# Mutating a nanobody against an oxidoreductase C-terminal domain

A tyrosine, able both to pack and to hydrogen-bond, stood out among the nonpolar β-strand residues of the site examined here. It belonged to the target, an oxidoreductase C-terminal domain-containing protein from Actinomycetes. All structures and binding outcomes described below were computed rather than measured.

Target sequence: MSSPPARGPANWSYWYDSRIQFVGVPQADEIRVVWGSVDEHRFVALYRQGDRVTGALAVNGQREIMKYRMQIGRRTSWEEALEFAAKRNAAAPASA

Starting nanobody: DVQLQASGGGSVQAGGSLRLSCVASQNIIDFNILGWYRQVPGSQRERVALISGPITLYAGSVEGRFTISRDNAKNSIYLQMNNLKPEDSAVYYCRAQRDGSYWGQGTQVTVSS

Folding the sequences together gives this model.
């Protein structure tokens, strides 16, 4: 974590306000963080089964995970999901 | 229809250790997020530790001292609590989340100074 929280006791406020979401199924051959950082408590991780993205976990990544919900529902390939993530990361600035 | 049974609580001096266990009536591999929460009477239940696949997340107040783990063969999740402090005293609940959430009954942890 590169900076302290803005309010309250640092650890309590930061953790209490975190939004945690999961889409799809948790069984996975491979899991990859495609946006953000686990250490910063701000990330999206994709869950792979075979050649498809079948799940996603987000912490404080509500807007980002919504885009993968559609891909999981459409049975998008793993490689296509990674390409999407790469394009999103290149186009989106870091949160201010 | 999913039952969770938490155990392993007790009384311990500050600096001590405890290991909590939570046994599920169904395969825990089928749940999206497994975790431990705690609650002091009169306060909101707060998240302590979560596990989803290989990813673990901790409240800042317990990071470095607590470790969440799971054993799929035993349908169990665990919370190893080291270097316990009086402020860790609470009822600890396990939670298993799929489409909905299922909660254990809780196990009391009391840390004396």
């Amino acid at each position: 974590m590169s900076s302290p929280p803005a309010r309250g006791p640092a650890n309590w406020s930061y953790w209490y306000d975190s939004r945690i979401q999961f889409v799809g199924v948790p069984q996975a051959d491979e899991i990859r963080v495609v946006w953000g950082s686990v250490d910063e408590h701000r990330f999206v991780a994709l869950y792979r089964q075979g050649d498809r993205v079948t799940g996603a976990l987000a912490v404080n990544g509500q807007r980002e995970i919504m885009k993968y919900r559609m891909q999981i529902g459409r049975r998008t390939s793993w490689e296509e999901a990674l390409e999407f993530a790469a394009k999103r990361n290149a186009a989106a600035p870091a949160s201010a | 229809d999913v039952q969770l049974q938490a155990s392993g609580g007790g009384s311990v001096q500050a600096g001590g250790s405890l290991r909590l266990s939570c046994v599920a009536s169904q395969n825990i591999i089928d749940f999206n997020i497994l975790g431990w929460y705690r609650q002091v009477p009169g306060s909101q239940r707060e998240r302590v530790a979560l596990i989803s696949g290989p990813i673990t997340l901790y409240a800042g107040s317990v990071e470095g001292r607590f470790t969440i783990s799971r054993d799929n063969a035993k349908n169990s999740i665990y919370l190893q609590m080291n270097n316990l402090k009086p402020e860790d005293s609470a009822v600890y609940y396990c939670r298993a989340q799929r489409d909905g959430s299922y909660w254990g009954q809780g196990t009391q942890v009391t840390v004396s100074s």

Numbering is sequential along each chain and follows no antibody scheme. In the starting model, binder Ser52 in CDR2 hydrogen-bonded to that tyrosine, target Tyr47, while its neighbours covered nonpolar side chains nearby. CDR1 met target Phe22 and Gln27, and framework Arg47 reached the backbone of target Trp15 and Ser18. Each variant was made from and compared with the parent, the best design at that point.

## L50F+S52G

The variant L50F+S52G was predicted to bind worse. Binder Leu50 had rested against target Ile20, and Ser52 had bonded to target Tyr47 through both backbone and side chain. Glycine removed the hydroxyl and phenylalanine added bulk, but without a reliable model of the complex neither could be singled out.

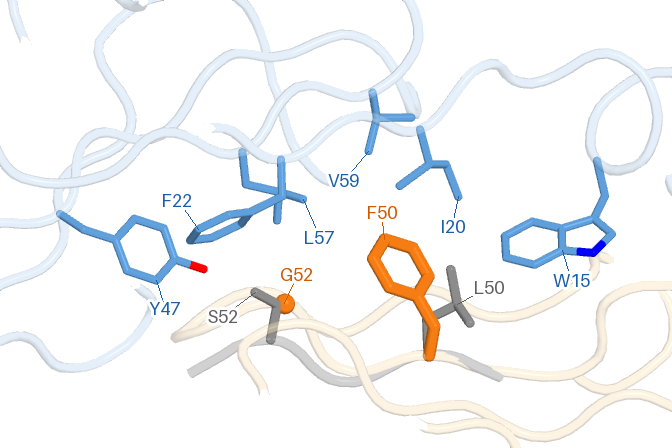
L50F+S52G is laid onto the parent's pose near target Ile20 and Tyr47, with old side chains gray, new ones orange and target residues blue. The close-ups each come from a single predicted structure, whose polar contacts are dashed; some don't hold up in repeat predictions, and the text doesn't count them.

## I33Y+I55P

Together, I33Y+I55P were expected to reduce affinity. Binder Ile33 had contacted target Phe22, and binder Ile55 had covered target Phe43 and Leu57. The variant's placement was uncertain; tyrosine may have been too large, or proline may have bent CDR2 away.

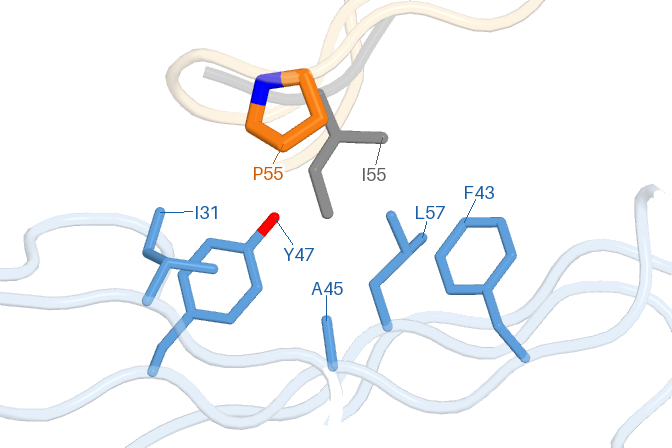
I55P is overlaid on the parent's pose beside target Ile31, Phe43 and Leu57.

## S52E

On its own, S52E was expected to hurt binding. No dependable pose emerged, but binder Ser52 had sat closely against target Tyr47 and Leu57. A longer, charged side chain probably could neither fit there nor reproduce the hydroxyl's hydrogen bond.

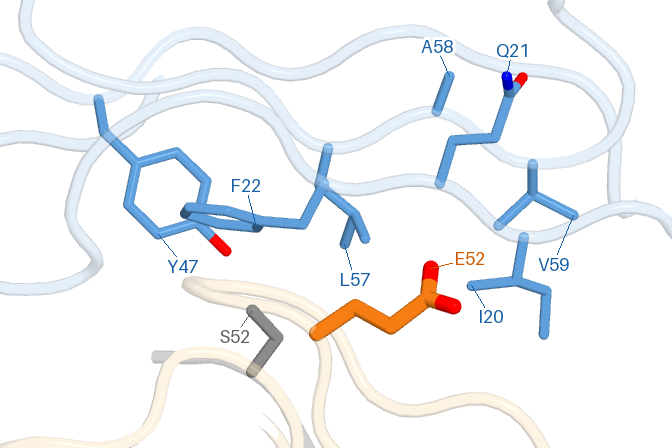
S52E is overlaid on the parent's pose among target Phe22, Tyr47 and Leu57.

## N32V+L57G

Worse binding was predicted for N32V+L57G. Binder Asn32 had leaned on target Phe22, and binder Leu57 on target Phe43 and Val59. The new contacts were unresolved, although glycine would plausibly have left that hydrophobic surface uncovered. Valine may also have contributed.

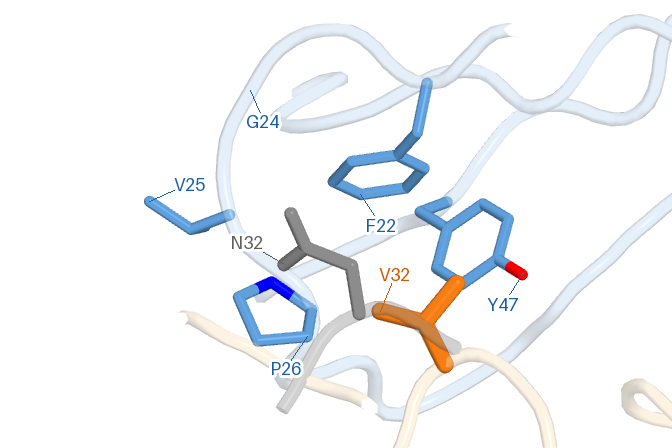
N32V is shown with target Phe22, Gly24 and Pro26.

## G53T+T56Y

The CDR2 pair G53T+T56Y was expected to lower affinity. Binder Gly53 had only grazed target Ile31 and Tyr47, and binder Thr56 had no consistent partner. With the variant's pose also uncertain, contacts did not explain the result.

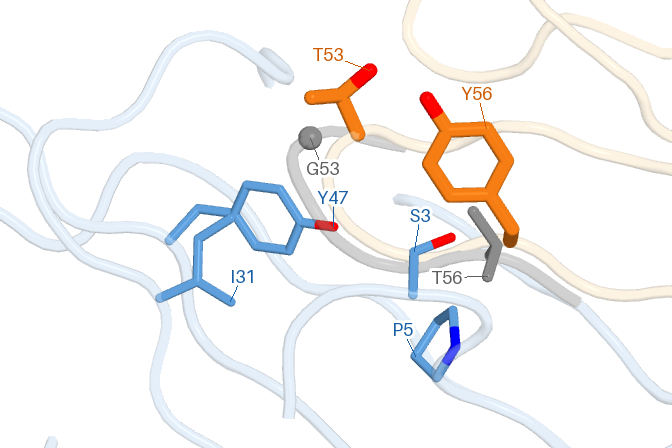
G53T+T56Y is shown with target Ser3, Pro5, Ile31 and Tyr47.

## P54L

P54L was predicted to leave binding about the same. Leucine lay against target Ile31 as proline had, apparently an even exchange of nonpolar surface, while framework Gln44 lost its contact with target Tyr16. The starting design remained the parent.

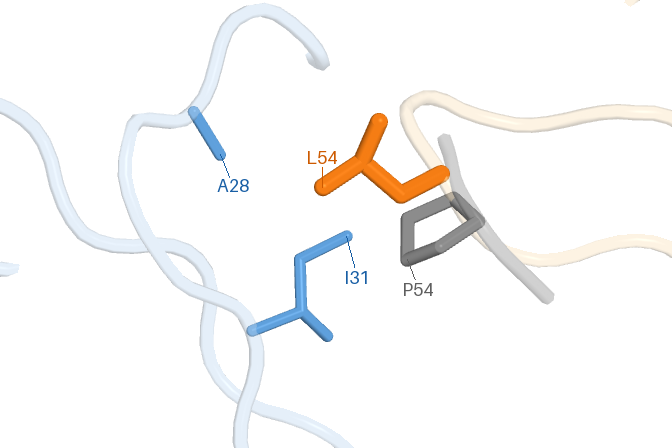
P54L is shown beside target Ala28 and Ile31.

## N32R+G53N

The combination N32R+G53N was expected to enhance affinity, and it became the parent. Binder Arg32 kept the contact with target Phe22 and added a hydrogen bond to the backbone of target Gly24. Arginine can do both because its long aliphatic stem ends in hydrogen-bond donors. Binder Asn53 only brushed target Ile31 and Tyr47, while binder Gln44 and Leu50 lost their packing on target Tyr16 and Ile20, respectively. The new bond was a plausible cause, but the mutations were not separated.

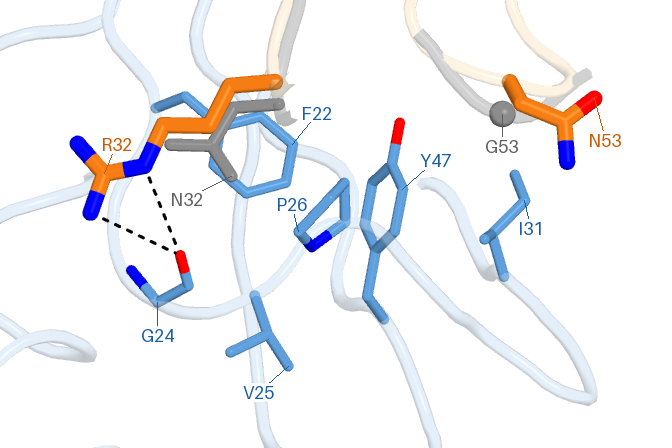
N32R+G53N is shown with target Phe22, Gly24, Ile31 and Tyr47.

## I29L+R32N

With I29L+R32N, the nanobody was predicted to bind worse. Binder Ile29 had packed against target Gln27, and the return to asparagine removed the arginine that reached target Gly24. Either change could have loosened CDR1, but the complex was too uncertain to show how.

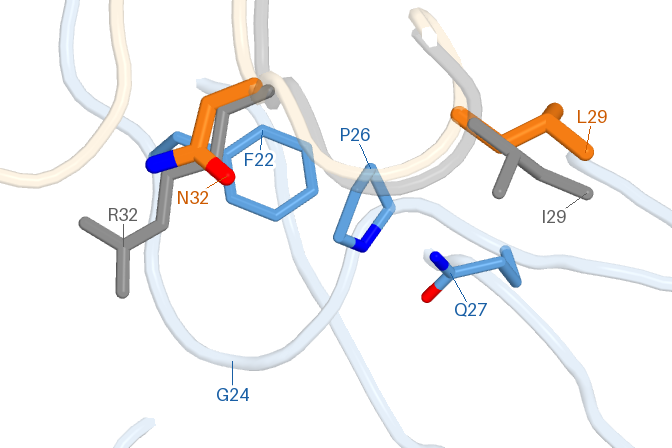
I29L+R32N is shown with target Phe22, Gly24 and Gln27.

## R32K+L57Q

R32K+L57Q was expected to reduce affinity greatly, and it yielded no trustworthy pose. Lysine preserved the charge of binder Arg32 but not the guanidinium group near target Gly24. Glutamine put a polar amide where binder Leu57 had met target Phe43, probably a poor match for that nonpolar surface.

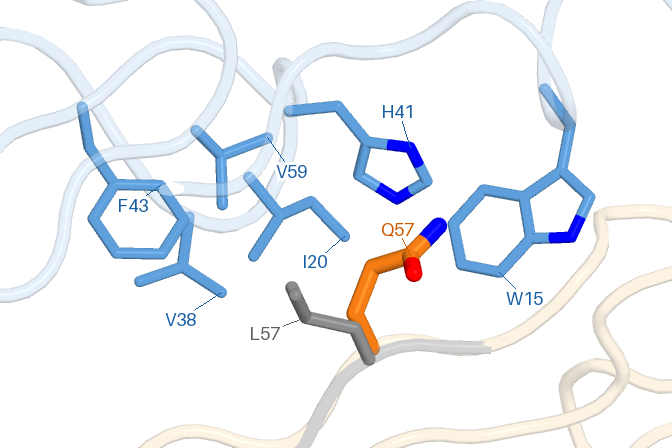
L57Q is overlaid on the parent's pose near target His41, Phe43 and Val59.

## I28V+Y58H

Better binding was predicted for I28V+Y58H, and both mutations were carried forward. Binder position 28 had no stable target contact before or after, and His58 skimmed target Trp15 and His41 as tyrosine had. Binder Leu50 regained its contact with target Ile20, which suggested an indirect adjustment, but the mutated residues' own contacts offered no explanation.

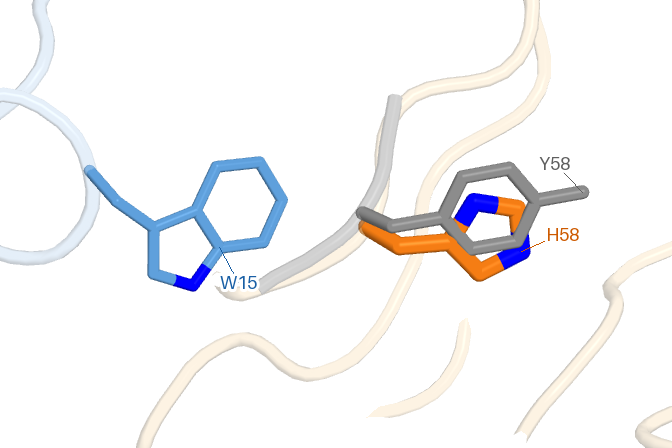
Y58H is shown beside target Trp15.

## P54F+L57S

The pair P54F+L57S was expected to hurt binding severely. Binder Pro54 had contacted target Ile31, and binder Leu57 target Phe43; their replacements could not be placed with confidence. Phenylalanine may have crowded the loop, while serine offered little hydrophobic surface. Again a setback accompanied the loss of this leucine, though never in isolation.

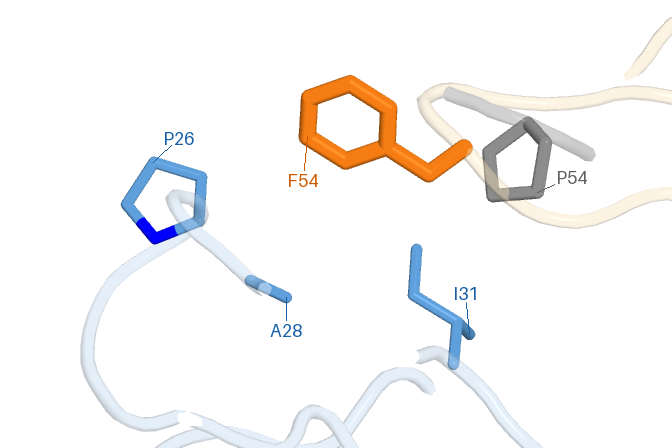
P54F is shown with target Pro26, Ala28 and Ile31.

## S52G+I55L

Far worse binding was predicted for S52G+I55L. Glycine removed the binder hydroxyl that bonded to target Tyr47, and leucine changed the branching of the side chain facing target Phe43 and Leu57. No reliable pose resulted. The repeated penalty pointed toward a need for serine, without clearing the leucine.

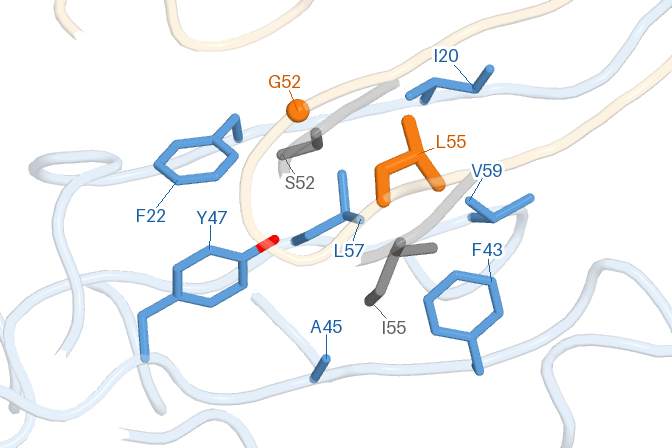
S52G+I55L is overlaid on the parent's pose near target Phe43, Tyr47 and Leu57.

## P54S

P54S was expected to enhance affinity greatly, and this variant became the parent. Serine itself made only slight contact with target Ile31, where proline had packed. Instead, binder Asn53 now settled against that isoleucine and hydrogen-bonded to the backbone of target Pro26, while binder Ser52 lost its packing on target Leu57.

A small, flexible residue seemingly let the loop bring its neighbour into position. Leucine had brought no such gain, but it was larger and was tried before Asn53 was present.

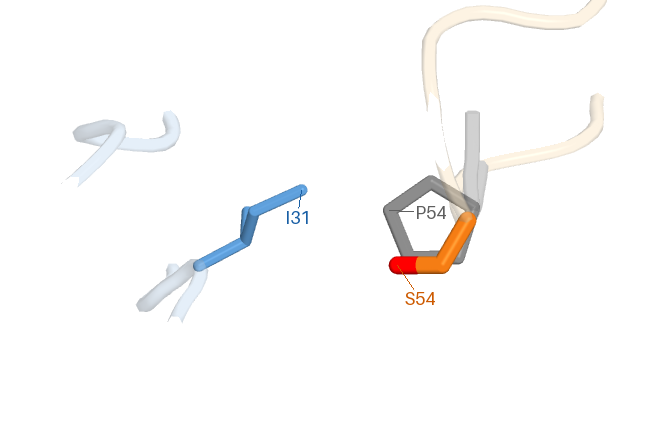
P54S is shown beside target Ile31.

## L50A+S52R

The variant L50A+S52R was predicted to bind much worse. Alanine shortened the side chain that had reached target Ile20, and arginine introduced bulk and charge where serine had bonded to target Tyr47. Although the pose was unresolved, the result echoed S52E and suggested little room for a long residue of either charge.

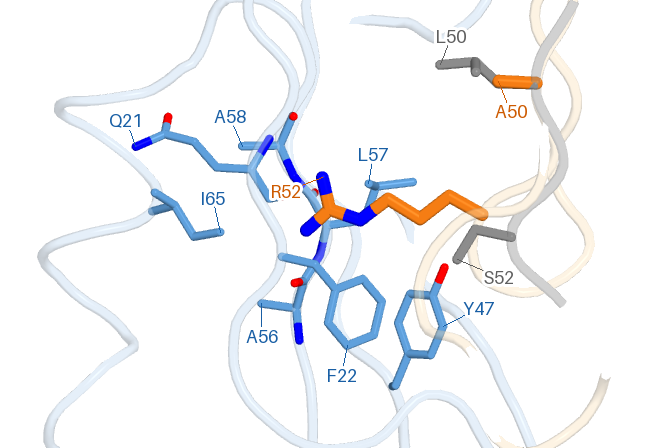
L50A+S52R is overlaid on the parent's pose among target Phe22, Tyr47 and Leu57.

## D30N+L50H

D30N+L50H was expected to reduce affinity sharply. In the parent, binder Asp30 hydrogen-bonded to target Gln27 and binder Leu50 lay against target Ile20. The variant gave no dependable structure. Polar histidine probably suited the isoleucine poorly, though an altered bond from asparagine could also have mattered.

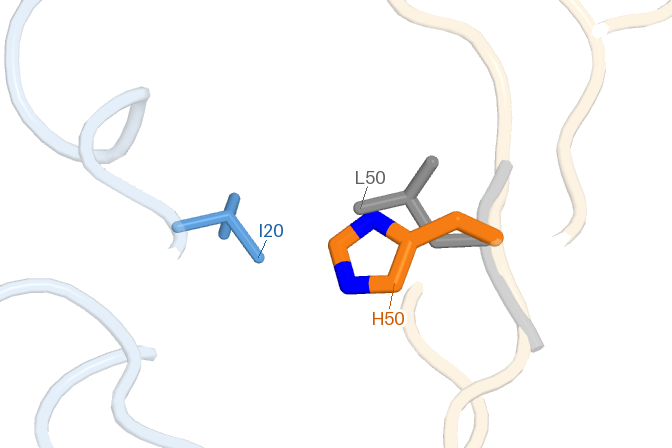
L50H is overlaid on the parent's pose beside target Ile20.

## R32V

The single mutation R32V was expected to hurt binding. Valine retained packing on target Phe22 and added target Pro26, but it lost the bond to the backbone of target Gly24. Extra nonpolar contact apparently did not compensate for replacing a polar side chain with a short, branched one.

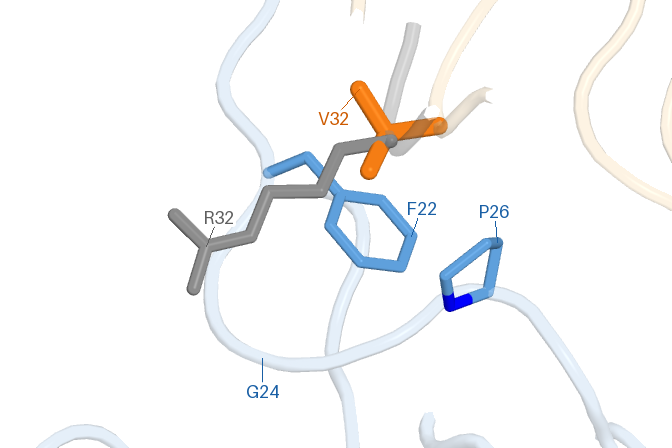
R32V is shown with target Phe22, Gly24 and Pro26.

## I29S+R32N

Predicted affinity was essentially unchanged by I29S+R32N, so the parent was retained. Binder Ser29 kept the hydrogen bond to target Gln27, which came from the binder's backbone. Binder Asn32 packed against target Phe22 without bonding to Gly24. That bond therefore seemed dispensable here, unless serine offset its loss. The earlier penalty for I29L+R32N may have reflected the leucine or the different parent.

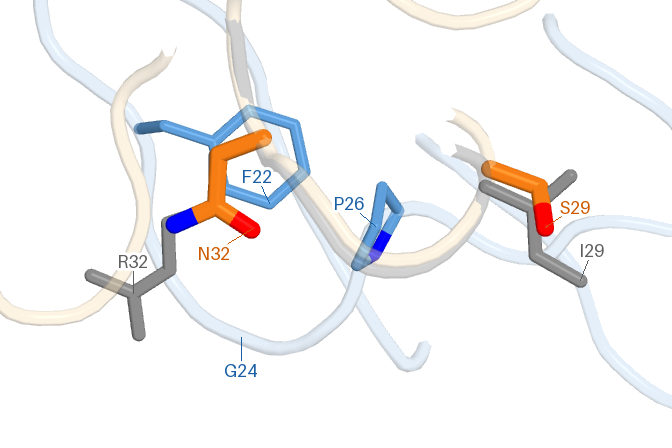
I29S+R32N is shown with target Phe22, Gly24 and Pro26.

## D30L+T56M

D30L+T56M was expected neither to help nor to hurt, and it was not carried forward. Binder Leu30 gave up the hydrogen bond to target Gln27 for glancing contact with that residue and Pro26. Binder Met56, like threonine, hardly reached target Val38. Both positions appeared peripheral, which strengthened the suspicion that histidine had caused the penalty in D30N+L50H.

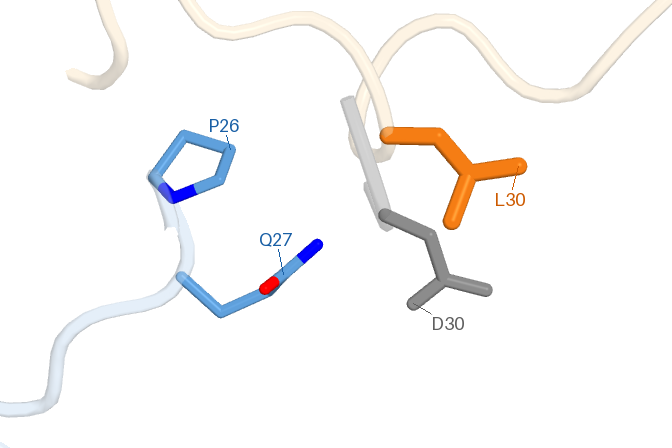
D30L is shown beside target Pro26 and Gln27.

## I28V+N32R+G53N+P54S+Y58H

The best design overall carried I28V+N32R+G53N+P54S+Y58H. It was predicted to bind far better than the starting nanobody, and its interface was modelled with confidence.

Final nanobody: DVQLQASGGGSVQAGGSLRLSCVASQNVIDFRILGWYRQVPGSQRERVALISNSITLHAGSVEGRFTISRDNAKNSIYLQMNNLKPEDSAVYYCRAQRDGSYWGQGTQVTVSS

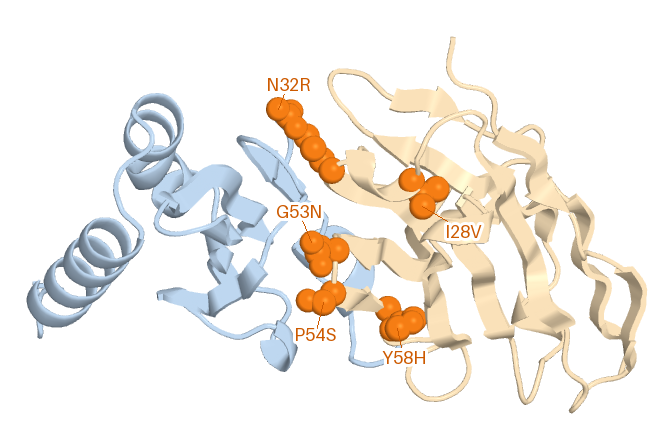
The final complex is shown with the target pale blue, the binder pale orange and the side chains that differ from the start as orange spheres.

The predictions favored a small hydrogen-bonding residue flanked by aliphatic ones. Binder Ser52 engaged target Tyr47, while binder Leu50 covered target Ile20, binder Ile55 covered target Ile31, Phe43 and Leu57, and binder Leu57 covered target His41, Phe43 and Val59. Binder Ile33 added packing on target Leu57. Support for these aliphatic residues came only from paired mutations, and framework Arg47, which met target Ser18 and Ile20, was never varied.

Along the target's loop from Gly24 to Gln27, the predictions favored polar side chains able to reach its backbone. The clearest case was binder Asn53 with a small serine beside it at position 54. Arginine was preferred to valine at binder position 32, although asparagine was tolerated alongside Ser29, and positions 29, 30 and 56 each accepted some change. The binder mutations to avoid, as predicted, were glycine or long charged residues at 52, valine at 32 and, less certainly, any that shrank, reshaped or added polarity to the hydrophobic side chains at 33, 50, 55 and 57.